# Mutating a nanobody against a NirD/YgiW/YdeI family protein

The target is a NirD/YgiW/YdeI family stress tolerance protein from Mesorhizobium sp. YM1C-6-2: MHSSLGSVQSNVTIVEQARTARVGSRVSLTGSLKKEVRRAQYLFRDATGDIRVRIERKFWRGPEVTSTTVLQLRGKVETDVRGRFVDVYYFRILD

The starting binder is a 112-residue nanobody: EVQLVESGGGLVQAGGSLRLSCVASGISVSTSLLAWYRQPPGNERDWVATIFKTLLLYADSVKGRFTVSRDNAKNTLYLQMNSLEPEDTATYYCWDVQNDIWGQGTLVTVSS

Predicted starting complex, target first:
């Protein structure tokens, strides 16, 4: 059994947890975007690993985001033909 | 260049306490995304804690026993470890997540 059994709830706060969380789980992750891997999809890194995230262009407002910018993302775990990712519905730059 | 130097490790009895230090240069501990990791003998490195500004996150195995703090004037990150158990035996590292810079590590041995 490869699915996470206990991760429906809002305590997913690190990438390691998000990588095994059940599809539909809400996450709140803190880290940085390392590179764009496809249109609107990025590799996001925190202290526990990397995960693919999707951030729609409509959310790109305000200051420039670089690979050293620390972000808080809120999103939902999803899956597609490439595997697991976080579909982001909110992010902000932490200062 | 970024450098991180851990210290404070040693031998301690179960139930005891230690405070580890990580002295940073080339970055500011007050504004950097930093983590503590540990590597038990013969095992992979395990995440222990993350600090960024006021954000603190801990692994479940150390919650309530370990506390991260910092001294901005000394540009130093601390890991206060209380109620130590033999399972806490490991080399402890601080890590600059964004620059991918590790310290050399400091060994903690917890005897039963």
């Amino acid at each position: 059994m490869h699915s996470s059994l206990g991760s429906v709830q809002s305590n997913v706060t690190i990438v390691e947890q998000a990588r095994t969380a059940r599809v539909g789980s809400r996450v709140s992750l803190t880290g940085s975007l390392k590179k764009e891997v496809r249109r609107a999809q990025y590799l996001f890194r925190d202290a526990t690993g990397d995960i693919r995230v999707r951030i729609e262009r409509k959310f790109w407002r305000g200051p420039e985001v670089t690979s050293t910018t620390v972000l808080q993302l809120r999103g939902k775990v999803e899956t597609d033909v490439r595997g697991r990712f976080v579909d982001v519905y909110y992010f902000r730059i932490l200062d | 260049e970024v450098q991180l130097v851990e210290s404070g490790g040693g031998l301690v009895q179960a139930g005891g306490s230690l405070r580890l230090s990580c002295v940073a240069s080339g970055i500011s501990v007050s504004t950097s995304l930093l983590a503590w990791y540990r590597q038990p003998p013969g095992n992979e490195r395990d995440w222990v804690a993350t600090i960024f500004k006021t954000l603190l996150l801990y692994a479940d195995s150390v919650k309530g026993r370990f506390t991260v703090s910092r001294d901005n004037a000394k540009n130093t990150l601390y890991l206060q470890m209380n109620s130590l158990e033999p399972e806490d035996t490991a080399t402890y590292y601080c890590w600059d997540v964004q620059n991918d810079i590790w310290g050399q590590g400091t060994l903690v041995t917890v005897s039963s």

Numbering is sequential along each chain and follows no antibody scheme. All structures and binding changes here are computed predictions, not observations.

The target's site combines strand residues, including Thr30, Gly31, Ser32 and Asp46, with neighboring loops. From the binder's framework, Tyr37 hydrogen-bonds to the backbone of target Ala47, and Trp47 rests against target Ile14 and Thr48. CDR2 reaches target Thr30, Ala47, Val70, Leu94 and Asp95, while CDR3 meets target Ser32, Asp46, Ala47 and Thr68.

Each mutant is built from and compared with the template, the best design so far.

## K53H

Problem: Should K53H go into the affinity-maturation round?

Solution: Optional; predicted binding seems unaffected. In CDR2, histidine lies against target Asp95 and hydrogen-bonds to its backbone, just as lysine does. A full positive charge therefore seems unnecessary here. The template keeps Lys53.

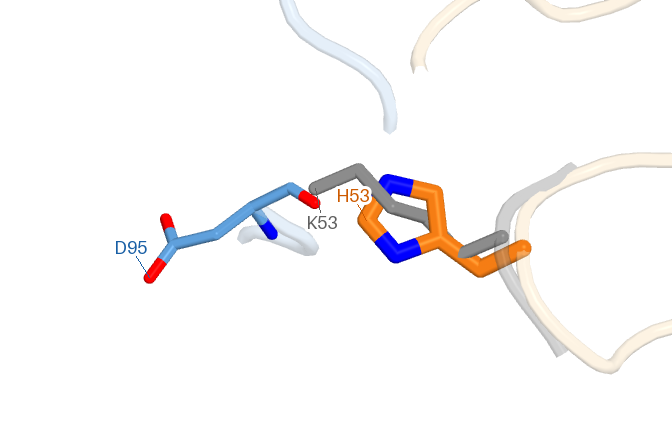
K53H beside target Asp95, with the old side chain gray, the new one orange and the target blue. These views use one predicted model apiece and draw its polar contacts as dashes; the text follows the consensus of the predictions, so the two can differ.

## F52M/L57G

Problem: Is F52M/L57G harmful or helpful?

Solution: Harmful, by prediction. In the template's CDR2, Phe52 covers target Val70 and Leu94, and Leu57 grazes target Thr13 and Ile14. The mutant cannot be placed reliably. Losing the ring may cost hydrophobic packing, and glycine may loosen the backbone, but the effects cannot be separated.

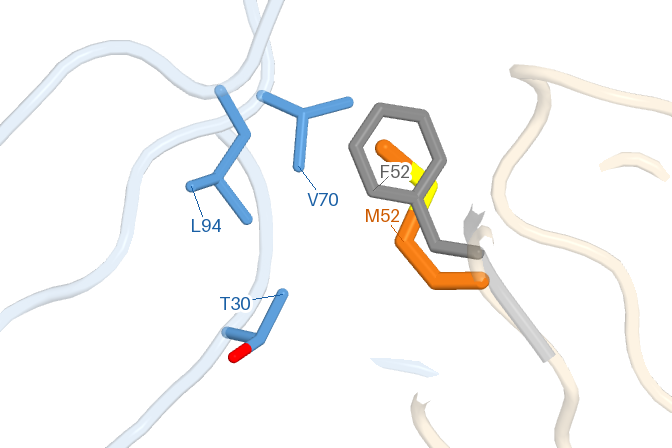
F52M with target Thr30, Val70 and Leu94.

## L33F

Problem: Is it correct that L33F outperforms the template?

Solution: Correct; it is predicted to bind far better. In CDR1, Leu33 only brushes target Gly31 and Val70, whereas phenylalanine presses against both and reaches target Asp46. Glycine has no side chain, so it plausibly leaves room that a flat ring fills well. L33F joins the template.

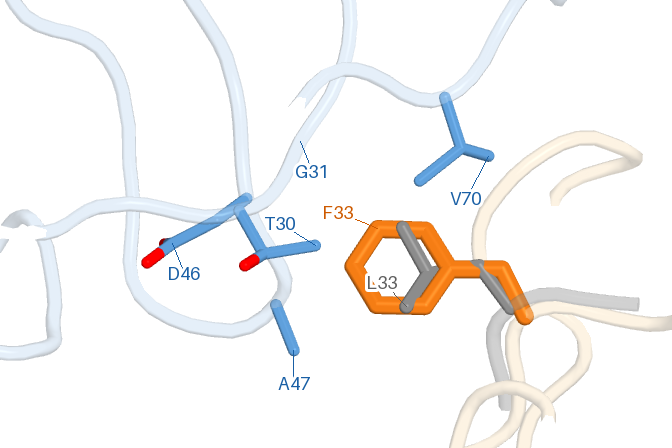
L33F with target Gly31, Asp46 and Val70.

## Q98H

Problem: Does Q98H strengthen binding?

Solution: Yes, predicted binding is stronger. In CDR3, both glutamine and histidine hydrogen-bond to target Ser32 and lean on target Thr68, so the contacts do not explain the gain. Perhaps the less flexible histidine costs less to hold in place. The template becomes L33F/Q98H.

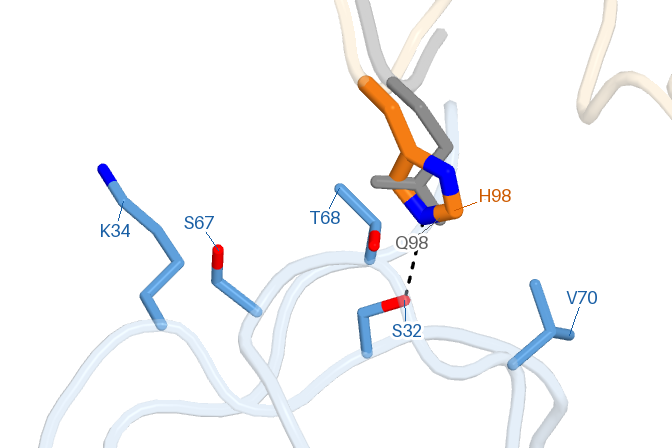
Q98H with target Ser32, Ser67 and Thr68.

## L55N/L57F

Problem: Should L55N/L57F be taken into affinity maturation?

Solution: No; it seems to undermine modelled binding. Binder residue 55 leaves target Thr30 and only skims target Leu94. Binder Phe57 packs against target Thr13, Ile14 and Thr30, and binder Thr50 gains contact with target Ala47. Added contacts evidently guarantee nothing: the polar asparagine, the bulky ring or both may be responsible.

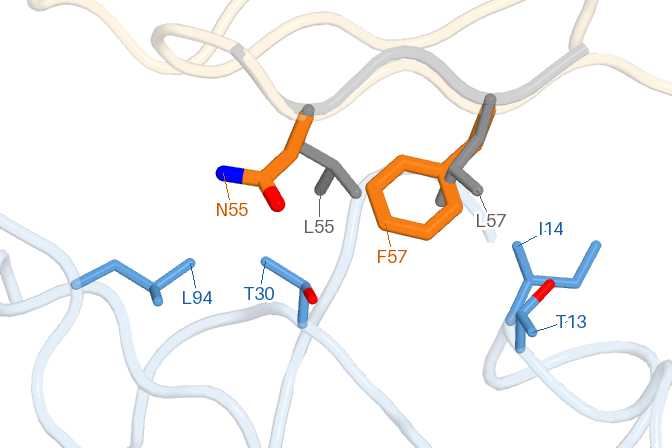
L55N/L57F with target Thr13, Ile14, Thr30 and Leu94.

## L57I

Problem: Is L57I harmful or helpful?

Solution: Neither, apparently, in the prediction. Like leucine, its isomer makes only glancing contact with target Thr13 and Ile14. Binder Thr50 again meets target Ala47, without evident benefit. The template keeps Leu57.

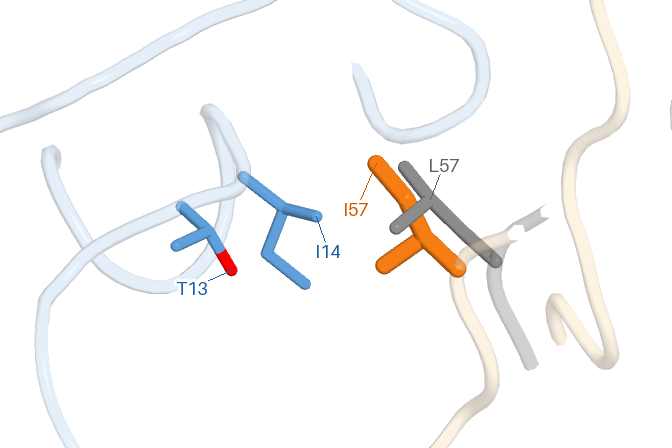
L57I with target Thr13 and Ile14.

## F33R

Problem: Is it correct that F33R binds better than the template?

Solution: Incorrect; it is predicted to do far worse. The ring that covers target Gly31, Asp46 and Val70 is gone, and no dependable pose emerges. Arginine might look like a partner for the aspartate, but a flexible, charged chain probably suits this close packing poorly.

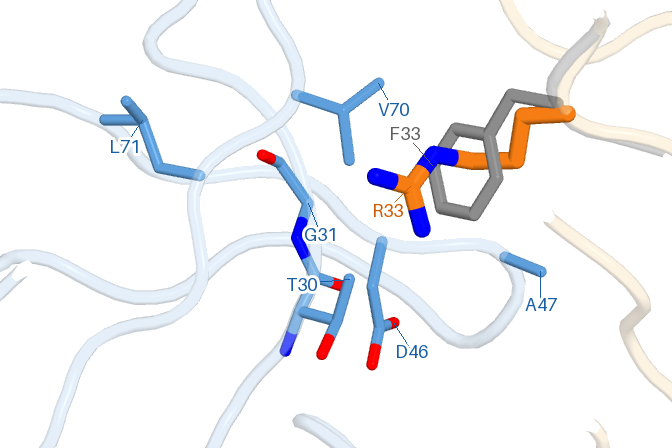
F33R laid onto the template's pose, with target Gly31, Asp46 and Val70.

## F33H/F52L

Problem: Does F33H/F52L strengthen binding?

Solution: No, computed binding gets weaker. The pose also changes: binder His33 touches and hydrogen-bonds to target Glu36, while binder Leu52 lies against target Arg57 and Trp60. Both template phenylalanines contact target Val70, so replacing them together may remove the anchor for the original pose.

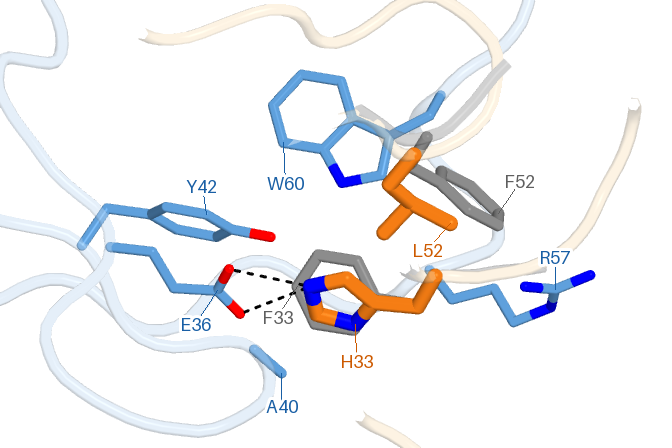
F33H/F52L with the template laid onto the new pose, near target Glu36, Arg57 and Trp60.

## F33L/V97F

Problem: Does F33L/V97F belong in the affinity-maturation round?

Solution: No; it is predicted to undermine binding severely. Binder Leu33 keeps only target Val70. In CDR3, residue 97 trades target Ala47 for Ser32, Arg45 and Asp46, and binder His98 shifts its hydrogen bond from target Ser32 to the backbone of target Thr68. The new ring may displace its neighbor while packing at 33 thins out.

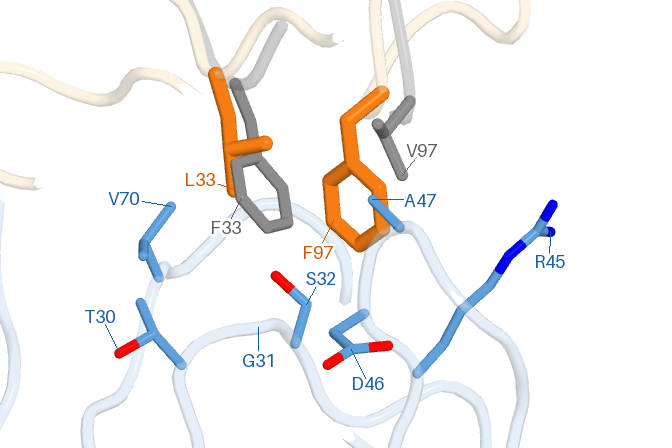
F33L/V97F with target Ser32, Arg45, Asp46, Ala47 and Val70.

## F33H/H98R

Problem: Is F33H/H98R harmful or helpful?

Solution: Very harmful, the prediction suggests. No reliable complex results. Histidine offers target Gly31 and Val70 a smaller, more polar ring, and arginine may be too long to keep the bond to target Ser32. Either could contribute.

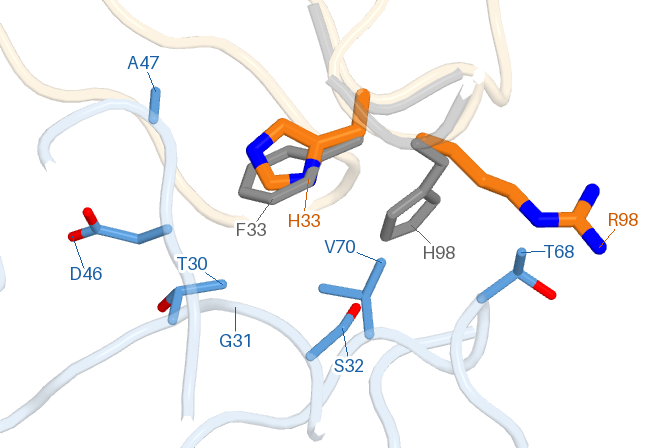
F33H/H98R laid onto the template's pose, with target Gly31, Ser32, Thr68 and Val70.

## F33A/H98Q

Problem: Is it correct that F33A/H98Q outperforms the template?

Solution: Incorrect; its computed binding falls far short. Its pose is uncertain, but alanine's methyl group can hardly span target Gly31, Asp46 and Val70. Restoring binder Gln98 also undoes an earlier gain, so both mutations probably cost something.

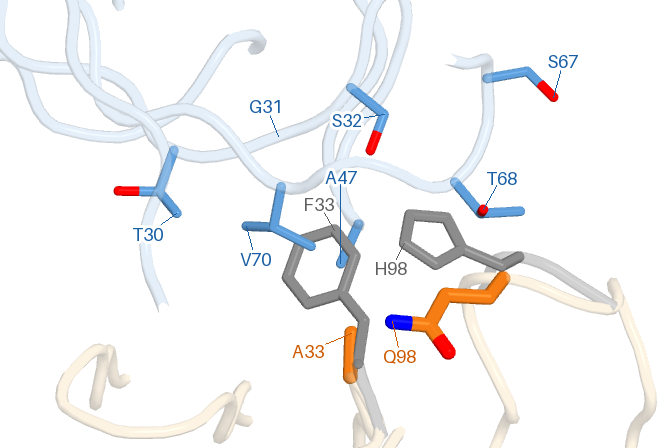
F33A/H98Q laid onto the template's pose, with target Gly31, Ser32, Thr68 and Val70.

## L55Q

Problem: Does L55Q strengthen binding?

Solution: No, binding is expected to weaken. Glutamine gives up leucine's packing against target Thr30 and merely grazes target Gln72, Arg92 and Leu94, although binder Thr50 picks up target Ala47. Both mutants with an amide at 55 lose ground, which suggests a preference for a hydrophobic side chain.

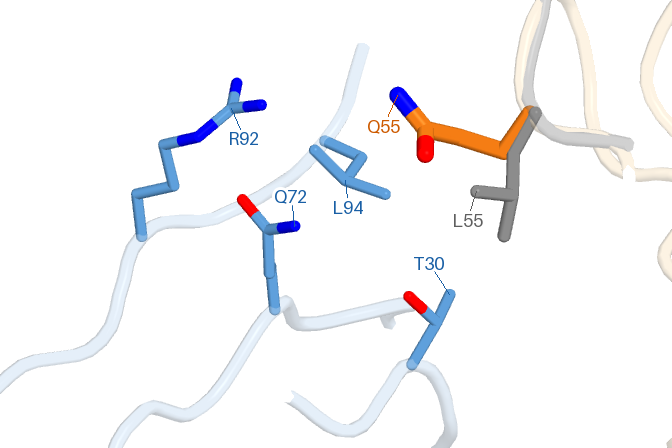
L55Q with target Thr30, Gln72, Arg92 and Leu94.

## F33L

Problem: Should F33L alone go into affinity maturation?

Solution: No; it seems to reduce predicted binding. Leucine loses target Gly31 and Asp46 and scarcely reaches Val70. New contacts from binder Thr50 to target Ala47 and binder Val97 to target Arg45 do not compensate. The loss is milder than with F33L/V97F, implying that V97F adds harm in that pair.

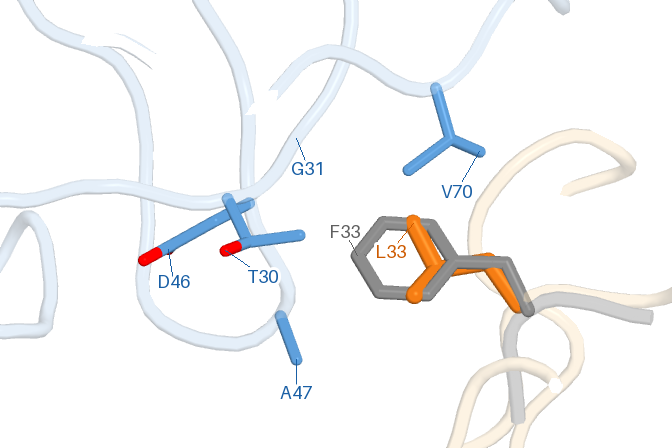
F33L with target Gly31, Asp46 and Val70.

## K53Y/L57Y

Problem: Is K53Y/L57Y harmful or helpful?

Solution: Strongly harmful, as modelled. In the template, Lys53 rests on target Asp95 and Leu57 brushes target Thr13 and Ile14. Two tyrosines may be too bulky for this part of CDR2, but without a trustworthy pose the cause stays open.

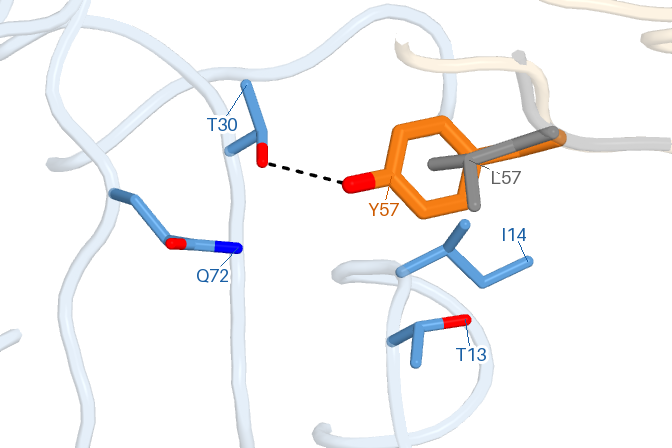
L57Y with target Thr13, Ile14, Thr30 and Gln72.

## F52L

Problem: Is it correct that F52L improves on the template?

Solution: Incorrect; predicted binding is far poorer. This single change leaves the binder without a convincing placement. Leucine is still hydrophobic, so target Val70 and Leu94 seem to need the reach or flat face of phenylalanine as well.

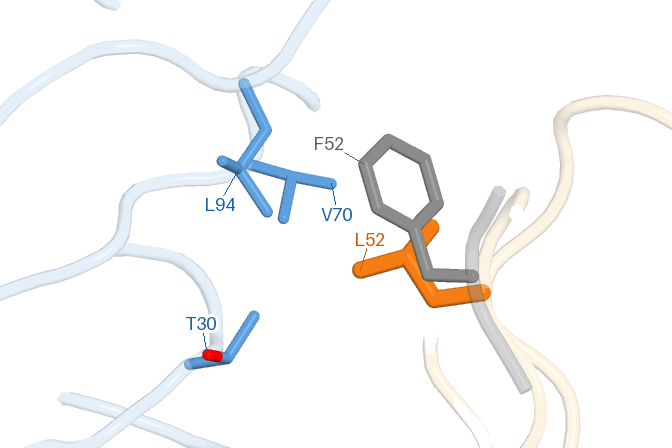
F52L with target Thr30, Val70 and Leu94.

## V97K

Problem: Does V97K strengthen binding?

Solution: No, modelled binding gets much weaker. Binder Val97 sits against target Ala47, and the mutant finds no dependable pose. Despite nearby target Asp46, lysine may be too long, costly to bury or repelled by target Arg45.

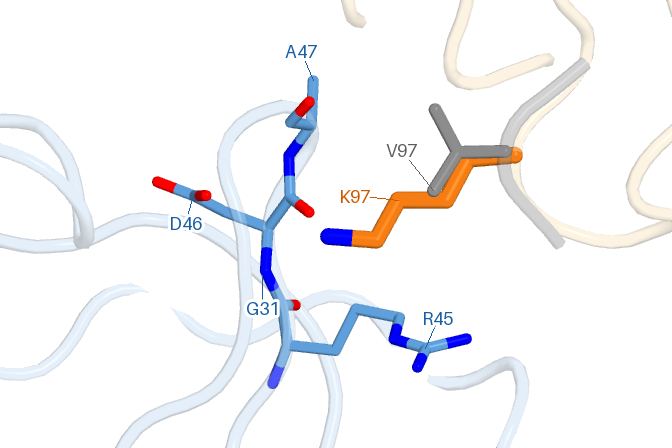
V97K laid onto the template's pose, with target Arg45, Asp46 and Ala47.

## L55F/N99L

Problem: Should L55F/N99L go into the affinity-maturation round?

Solution: Yes; it seems to boost predicted binding. Binder Phe55 keeps target Thr30 and adds Leu94, a natural hydrophobic partner. Binder Thr50 and Leu57 settle against target Ala47 and Thr13, respectively. Residue 99 in CDR3 has no lasting target contact before or after, so L55F is the easier explanation, though neither mutation is tested alone. Both join the template.

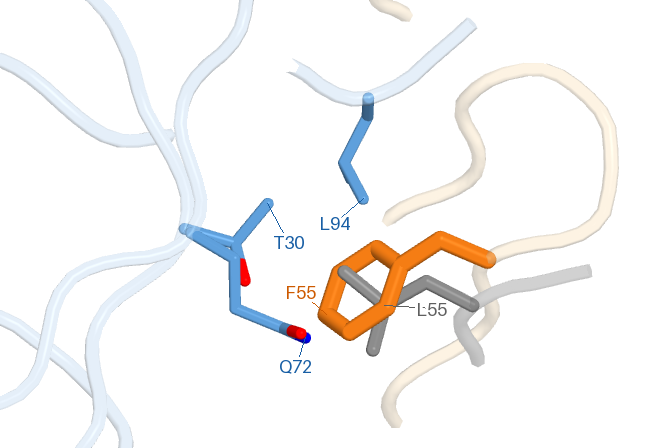
L55F with target Thr30, Gln72 and Leu94.

## F33W/L57I

Problem: Is F33W/L57I harmful or helpful?

Solution: Very harmful, according to the prediction. Binder Trp33 retains target Gly31, Asp46 and Val70, and binder Ile57 touches target Ile14 as well as Thr13. Binder His98, however, swaps its bond to target Ser32 for the backbone of target Thr68. An oversized tryptophan is a plausible cause, since L57I alone is neutral, but that comparison uses an earlier template.

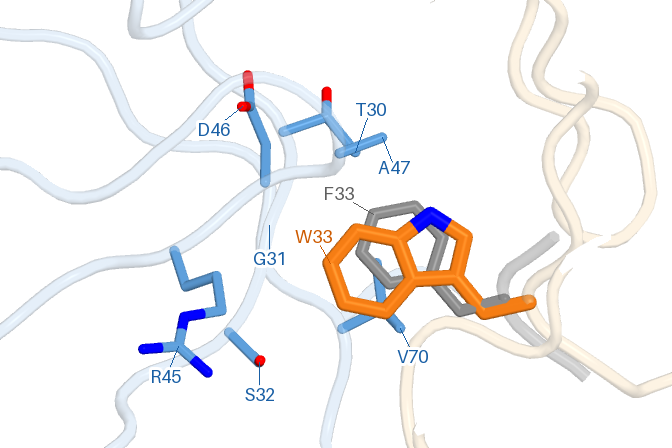
F33W with target Gly31, Ser32, Asp46 and Val70.

## L57Y

Problem: Is it correct that L57Y outperforms the template?

Solution: Incorrect; it is predicted to underperform by a wide margin. Tyrosine keeps target Thr13 and both touches and hydrogen-bonds to target Thr30, while binder Phe55 loses that threonine. The two rings appear to compete for one spot, and the new hydrogen bond does not make up the loss.

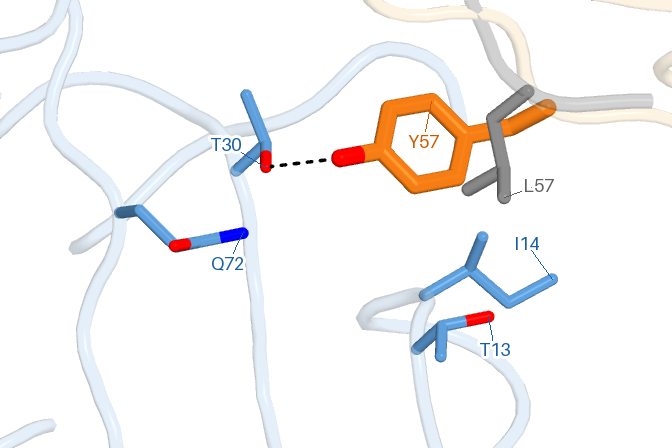
L57Y with target Thr13, Ile14, Thr30 and Gln72.

## What this target wants from a binder

The best design, L33F/L55F/Q98H/N99L, has a confidently modelled interface and is predicted to bind far better than the starting nanobody: EVQLVESGGGLVQAGGSLRLSCVASGISVSTSFLAWYRQPPGNERDWVATIFKTFLLYADSVKGRFTVSRDNAKNTLYLQMNSLEPEDTATYYCWDVHLDIWGQGTLVTVSS

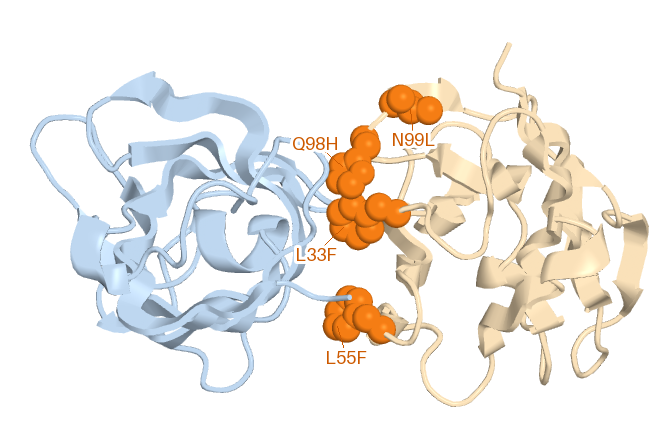
The final complex, with the target pale blue, the binder pale orange and side chains that differ from the start as orange spheres.

The predictions favor phenylalanine at binder position 33, over target Gly31, Asp46 and Val70, and at 52, against target Val70 and Leu94. Every mutant that replaces either phenylalanine fares worse. Binder position 55 seems to prefer a hydrophobic group on target Thr30, with phenylalanine doing best when accompanied by N99L. In CDR3, the predictions favor compact Val97 beside target Ala47 and His98 bonded to target Ser32. Binder Tyr37, Trp47, Thr50 and Trp95 complete the interface around target Ala47 and Thr48, but remain untested.

Binder position 53 tolerates histidine and 57 tolerates isoleucine, at least on earlier templates. The predictions argue against positive charge at 33 or 97, amides at 55, and aromatic rings at 57 or 97, where new contacts may come at a neighbor's expense.